Binding a Bacillales methyltransferase with a nanobody

This site on a Bacillales methyltransferase posed a problem of mixed chemistry: acidic side chains lay among arginines and aromatic rings. A binder had to cover nonpolar surface while compensating the polar groups that it stripped of water. All structures and outcomes here were computed, with no experiment behind them.

Target sequence: MDNFEEYQNPILYDTENDTYTDDIEFLLKWTNGMRGPILDIACGTGRGTIPLAKRGLDLIGVDIHAGMLEEAKRKAEKLELQINWVGQDCRTLNLDVKSPLAYTIGNSFQHFLTNEDQDSFLSSVHRHLEANGLFIFGTRFPNEEELLAASEEELWRTYDDPQTGLTVDVFGLSTYDSLNQIQHNKTMRRFRTGAGKVVDEKTTNISLRYVYPKEMERILSANGFRILHAFGDWRQSPLTNESTQMIYVCLAIL

Starting nanobody: QVQLQESGGGLVQPGGSLRLSCAASGFTFSLAYMNWVRQAPGEGREWVSSISSRGGITYYADSVKGRFTIARDNVKNTLYLLMDSLKSDDTAVYYCARQLYPPASGEPIFASWGQGTQVTVSS

The two are predicted to dock like this:
Amino acid sequence: MDNFEEYQNPILYDTENDTYTDDIEFLLKWTNGMRGPILDIACGTGRGTIPLAKRGLDLIGVDIHAGMLEEAKRKAEKLELQINWVGQDCRTLNLDVKSPLAYTIGNSFQHFLTNEDQDSFLSSVHRHLEANGLFIFGTRFPNEEELLAASEEELWRTYDDPQTGLTVDVFGLSTYDSLNQIQHNKTMRRFRTGAGKVVDEKTTNISLRYVYPKEMERILSANGFRILHAFGDWRQSPLTNESTQMIYVCLAIL
Amino acid sequence: QVQLQESGGGLVQPGGSLRLSCAASGFTFSLAYMNWVRQAPGEGREWVSSISSRGGITYYADSVKGRFTIARDNVKNTLYLLMDSLKSDDTAVYYCARQLYPPASGEPIFASWGQGTQVTVSS
Repeated sequence: MDNFEEYQNPILYDTENDTYTDDIEFLLKWTNGMRGPILDIACGTGRGTIPLAKRGLDLIGVDIHAGMLEEAKRKAEKLELQINWVGQDCRTLNLDVKSPLAYTIGNSFQHFLTNEDQDSFLSSVHRHLEANGLFIFGTRFPNEEELLAASEEELWRTYDDPQTGLTVDVFGLSTYDSLNQIQHNKTMRRFRTGAGKVVDEKTTNISLRYVYPKEMERILSANGFRILHAFGDWRQSPLTNESTQMIYVCLAIL
Repeated sequence: QVQLQESGGGLVQPGGSLRLSCAASGFTFSLAYMNWVRQAPGEGREWVSSISSRGGITYYADSVKGRFTIARDNVKNTLYLLMDSLKSDDTAVYYCARQLYPPASGEPIFASWGQGTQVTVSS
């Protein structure tokens, strides 16, 4: 199975199973009727790109990972969509365009672990926006539960791998470096037999940076953006101490 | 160890009411988003409702909006689902679940599940 089929599945746990689409629905509202190239930055396999292109919008999908872009291109071609896919590092983005709107979804902002990387990314986005162009992105709100992540392994999910016949338990373990505002996450996948014996284990790591709301105000202002909205989710709920996300709609000034 | 224990299910007539409870332990309940999901026989799981950590934000599936109420008691570490105007389509096993965002995906998941409680609406 590949992950692009997830766009057609509801997340609501019935026989049809919807895919999570709140961010796509948000983007469709803010891009309605726009002309000119819209930038999907860190587009992955095109989850956020393809639905907008289906509405007739002019999309450029940017990602550094060639394999992700190959899959995105394959999906778009199957749907007879013309989307411009570009392999670049978004911190040093160099496209010959000025866009009315750029966006990044999937909490990709958290991968910029240093101030320098955040500034490079935001500067690159700003250079590619027309005067008064919009930048829309989401990131995780640094809520207490997220930052208190358990000191012990936590089971997240279990699934059956049809290729091996093994059951896979997925565990998470995280630590938080509060000085640098970086969460270090370890994911352990344990493969077990029907009798319950673990026969293999695979571990991956990912580091994610958090930014507080007042800190974000300074970062965005320093890079030529004015915040129009700060929401607590993609359904435009107010940002509060209960929020799990921070969704910014920014105006490029100068 | 995260544990979720659902209770309060049963057999009820159409139009009737039930109150489901979910006792939670092994995590800081008062900081977690909590959810109800249900699964009818032979069907996939269907998301029903969500509630924020302090209860200030609630969400409902269209199929239950106006009939179901999600609530929480952070002193007792208990999640509730108040179900009114029950229909035969509401027959399912009901589970409570803790909401998490895995670091690699950026999409929410329901990371912990209890054994569930059966709700049967007889026709």

Numbering is sequential along each chain and follows no antibody scheme. Target residues are labelled as such; all others belong to the nanobody, whose binding loops are CDR1, CDR2 and CDR3.

1. The edits were Y to W at position 59 and E to G at position 107. Y59 had contacted target D233, R235 and S237; E107 had paired with target R47 near target D23. In their presence, predicted binding appeared enhanced, and both were kept. W59 retained only the hydrogen bond to target S237, and G107 grazed target Y20. Relieving repulsion from target D23 may have outweighed the lost salt bridge.

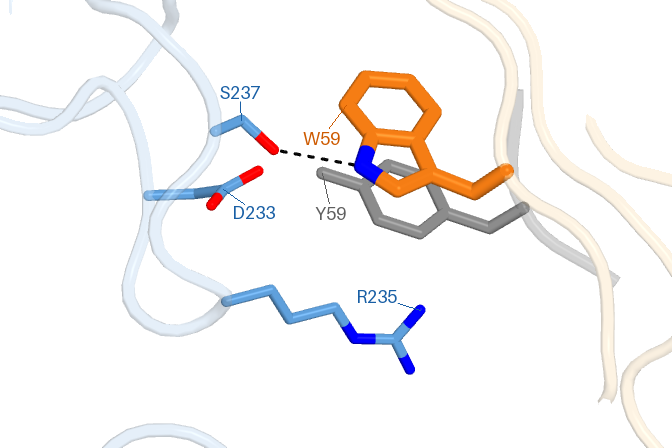
Y to W at position 59, with the old side chain gray, the new one orange, and target D233, R235 and S237 blue. These views use one predicted model apiece and draw its polar contacts as dashes; only those that persist from model to model count as bonds in the text.

2. This variant combined S to N at position 105 with A to F at position 111. S105 had brushed target N17 and N107; A111 had rested against target W156. Following these edits, the target was predicted to be bound far worse than by the best design so far. The nanobody shifted, N105 hydrogen-bonded to the target G106 backbone, and F111 met target F4. The ring perhaps lacked room beside target W156.

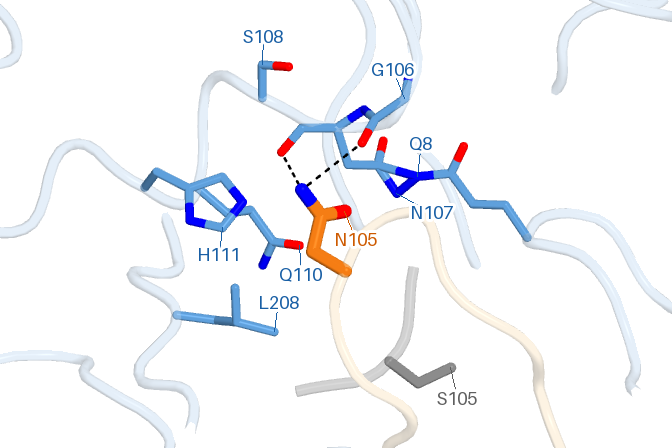
S to N at position 105 near target G106 and N107, with the old binder overlaid on the new pose.

3. Next came Y to K at position 33, T to I at position 58 and L to I at position 100. Y33 had contacted target E242 and T244, T58 nothing consistently, and L100 target W156. For these edits, predicted binding was higher, and all were kept. K33 lightly touched target E145, I58 remained free, and I100 stayed against target W156. The contacts explained little, though lysine may have suited its acidic surroundings.

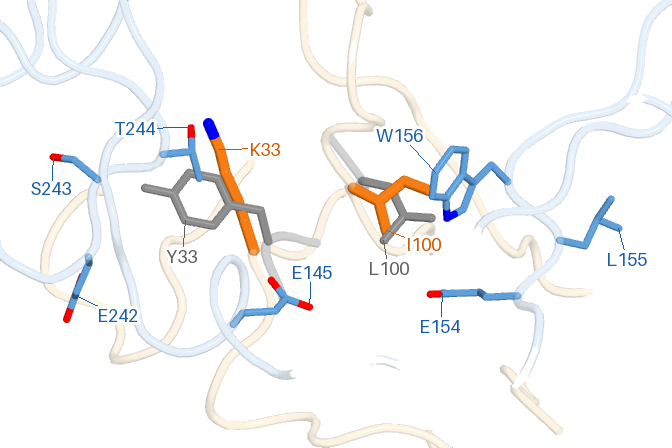
Y to K at position 33 and L to I at position 100, with target E145, W156 and E242.

4. The edits were A to H at position 32, G to K at position 56 and A to D at position 104. The old residues had touched target E145, E242 and E6, respectively. Modelled binding under these edits was greatly impaired. In a shifted pose, H32 hydrogen-bonded to target E154, and K56 lost the backbone hydrogen bond to target E242. D104 paired with target R157 and R189 but approached target E6 and E16, so repulsion may have offset attraction.

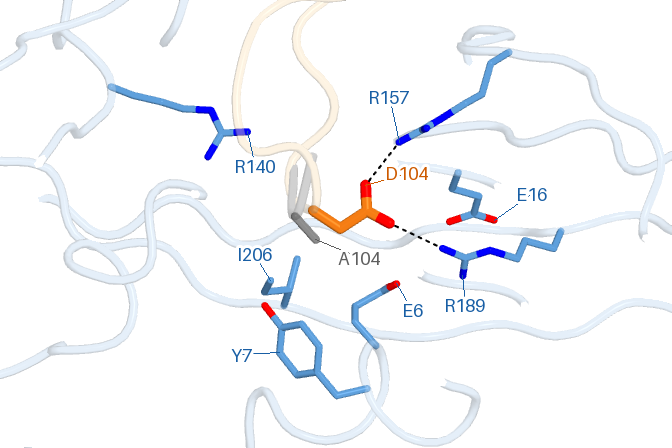
A to D at position 104, with target E6, E16, R157 and R189.

5. This variant carried A to K at position 32, I to V at position 57 and P to I at position 102. A32 had skimmed target E145, I57 had skimmed the target E242 loop, and P102 had contacted target R140 and W156. The predicted effect was much weaker binding. V57 remained peripheral and I102 added target R157. K32 gained a salt bridge to target E145 while R98 lost its own, suggesting competition for that carboxylate.

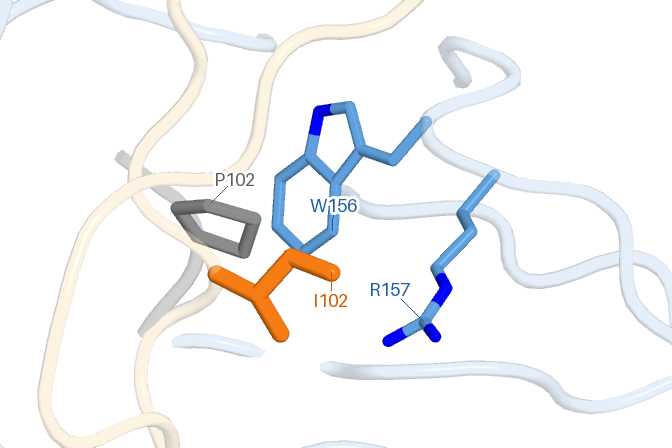
P to I at position 102, with target W156 and R157.

6. The edits were R to A at position 54, Y to L at position 101 and P to K at position 103. R54 had paired with target E144, Y101 had hydrogen-bonded to target N107 and Q245, and P103 had lain against target W156, N185 and I206. In their presence, predicted binding appeared diminished. K103 paired with target E146 but left target W156. Its new bridge probably could not repay that loss and the polar bonds missing from A54 and L101.

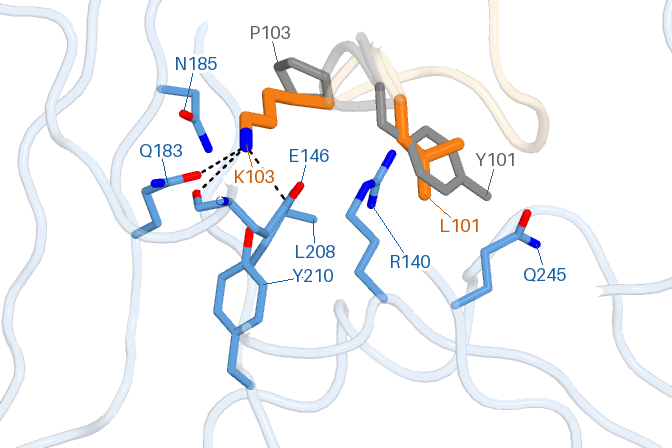
P to K at position 103 and Y to L at position 101, with target R140, E146 and Q245.

7. Next came L to Y at position 31, W to Y at position 59 and G to H at position 107. L31 had covered target E144, E145 and L148, W59 had hydrogen-bonded to target S237, and G107 had grazed target Y20. Afterward, the target was expected to be bound about as well as by the best design so far, which stayed unchanged. Y31 kept the same partners, Y59 engaged target D233 and R235, and H107 leaned on target Y20. Losing the bond from G106 to target N17 may have balanced the gains.

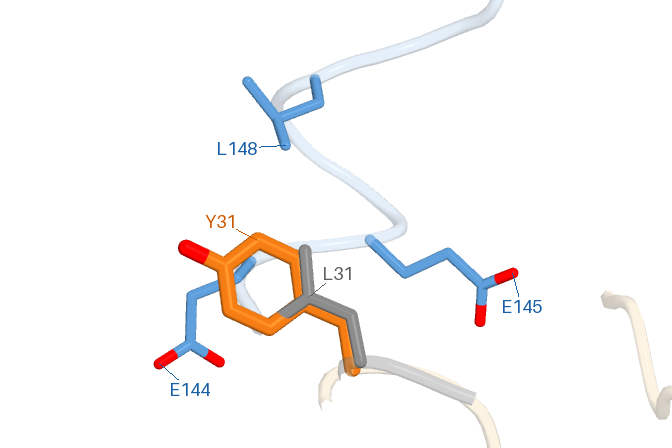
L to Y at position 31, with target E144, E145 and L148.

8. This variant combined S to T at position 52, W to Y at position 59 and A to G at position 104. The old residues had contacted target E242, S237 and E6, respectively. For these edits, computed binding was higher, and all were kept. T52 preserved the hydrogen bond to target E242, Y59 engaged target D233 and R235, and the G104 backbone bonded to target Y7. Glycine's flexibility may have helped, although no edit was isolated.

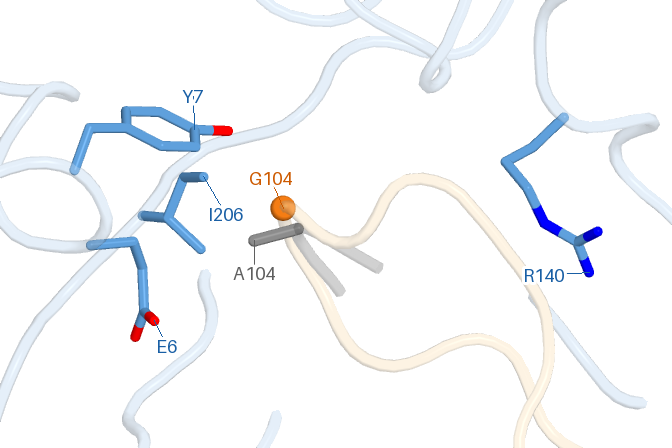
A to G at position 104, with target E6 and Y7.

9. The edits were P to H at position 102, P to M at position 108 and A to I at position 111. P102 and A111 had touched target W156, and P108 target Y20. Predicted binding under these edits was severely impaired. The pose moved: H102 hydrogen-bonded to target T187, M108 met target N17, and Y101 left target Q245, though I111 stayed on target W156. Removing the prolines may have loosened CDR3.

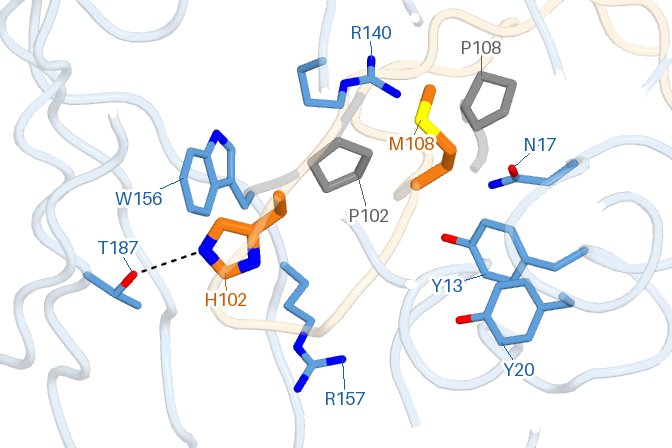
P to H at position 102 and P to M at position 108, with target N17, Y20, W156 and T187.

10. This variant carried T to K at position 52 and G to F at position 104. T52 had hydrogen-bonded to target E242, and G104 to target Y7. The expected effect was much weaker binding. The nanobody shifted, with F104 against target W156. K52 formed a salt bridge with target E242, but G55 and G56 lost their backbone bonds to it, suggesting that charge could not replace a close fit.

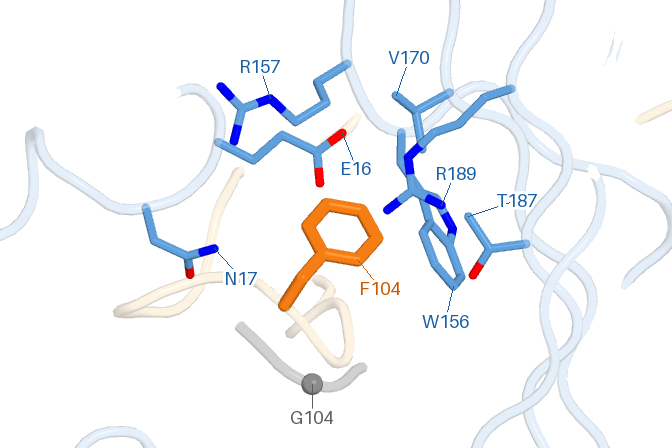
G to F at position 104, with target W156 and R157.

11. Next came P to N at position 103 and G to D at position 104. P103 had contacted target W156 and N185, and G104 target Y7. In their presence, modelled binding appeared diminished. In an altered pose, N103 kept proline's partners and added target I206, while D104 found no lasting partner. The turn perhaps depended on rigid proline beside flexible glycine.

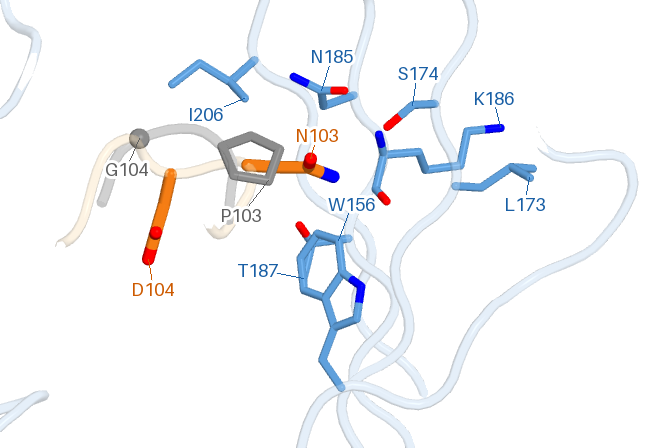
P to N at position 103 and G to D at position 104, with target W156, N185 and I206.

12. The edits were K to D at position 33, Y to F at position 101 and S to G at position 112. K33 had brushed target E145 and T244, Y101 had contacted target R140 and Q245, and S112 had lacked a stable partner. Following these edits, the target was predicted to be bound far worse than by the best design so far. The pose changed, D33 and G112 made no lasting contact, and F101 lost the hydrogen bond to target Q245. Both the missing hydroxyl and added negative charge were plausible causes.

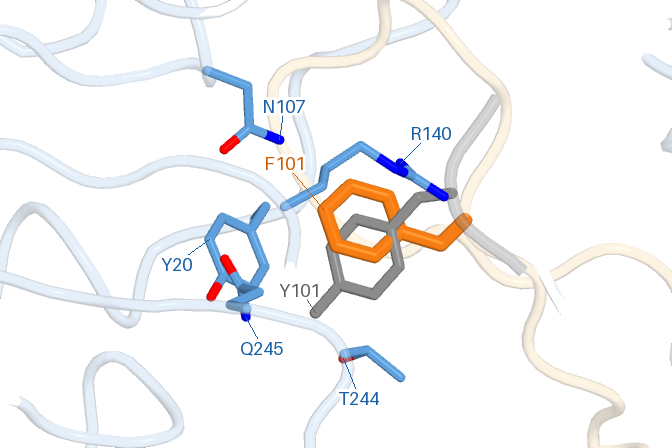
Y to F at position 101, with target R140 and Q245.

13. This variant combined P to W at position 103, G to F at position 107 and A to L at position 111. P103 and A111 had rested on target W156; G107 had skimmed target N17 and Y20. For these edits, predicted binding was far lower. W103 spread across target W156, N185 and their neighbours, L111 kept its partner, and F107 had none. The added bulk probably displaced the nanobody, costing Y101 its bond to target Q245.

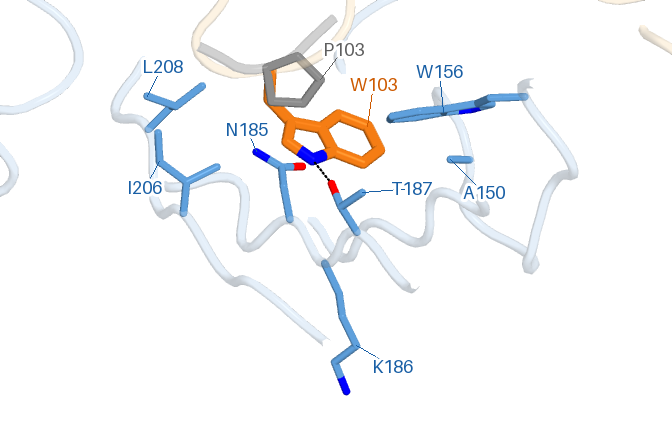
P to W at position 103, with target W156, N185 and T187.

14. The edits were G to A at position 56 and P to V at position 108. The G56 backbone had bonded to target E242, and P108 had leaned on target Y20. Computed binding under these edits was roughly preserved, and neither was adopted. Both new residues kept those contacts, suggesting room for modest substitutions.

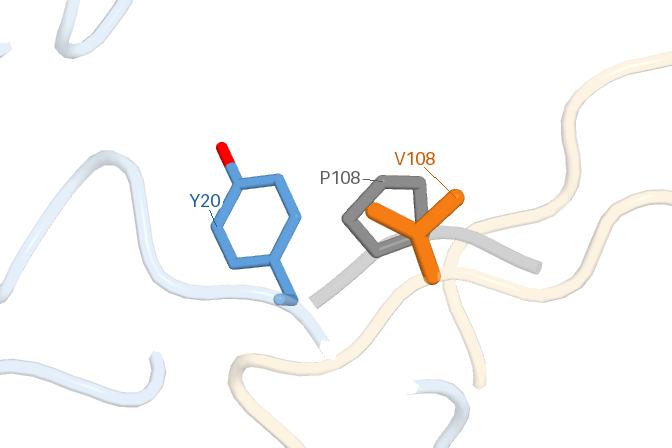
P to V at position 108, with target Y20.

15. Next came T to H at position 52, G to F at position 107 and A to M at position 111. T52 had hydrogen-bonded to target E242, G107 had grazed target N17 and Y20, and A111 had touched target W156. The predicted effect was weaker binding. As the pose shifted, F107 met target Y13 and Y20, and M111 added target E154. H52 lost the hydrogen bond, which the extra packing apparently could not replace.

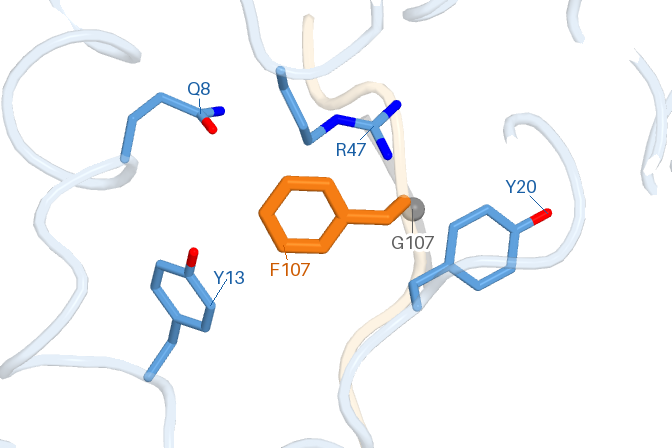
G to F at position 107, with target Y13 and Y20.

16. This variant carried G to K at position 55 and I to W at position 100. The G55 backbone had bonded to target E242, and I100 had lain against target W156. In their presence, predicted binding appeared greatly diminished. W100 added target V170, but the nanobody moved, K55 only brushed target E144 and E145, and positions 55 and 56 lost their bonds to target E242. Either larger residue could have dislodged CDR2.

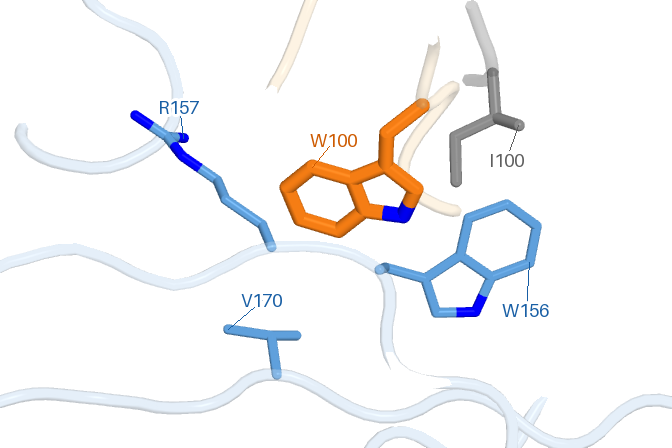
I to W at position 100, with target W156, R157 and V170.

The best design overall was variant 8, predicted to bind far better than the starting nanobody. It carried K33, T52, I58, I100, G104 and G107, with position 59 restored to tyrosine.

Final sequence: QVQLQESGGGLVQPGGSLRLSCAASGFTFSLAKMNWVRQAPGEGREWVSSITSRGGIIYYADSVKGRFTIARDNVKNTLYLLMDSLKSDDTAVYYCARQIYPPGSGGPIFASWGQGTQVTVSS

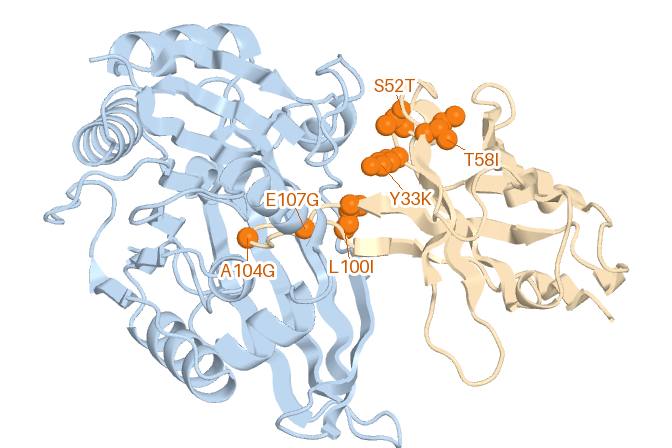
The final complex, with the target pale blue, the binder pale orange, and side chains differing from the start as orange spheres.

Because edits came in groups, the preferences at individual positions remained inferences. The predictions favored a compact CDR2 around target E242, with a small hydroxyl side chain at position 52 and backbone hydrogen bonds from positions 53 to 56. Around target W156 they favored modest nonpolar residues: I100, P102, P103, I109 and A111. Tyrosine suited position 101, offering a ring to target R140 and a hydrogen bond to target Q245, while glycine suited positions 104 and 107. R98 supplied positive charge to target E145 and E154, with K33 and L31 nearby; Y59 held target D233, and P108 covered target Y20. The predictions disfavored variants that added bulk at positions 32, 52, 55, 104 or 111, replaced P102 or P103, or placed acids near the target's own. Preserving the fit around target E242 and W156 generally served better than reaching for extra contacts.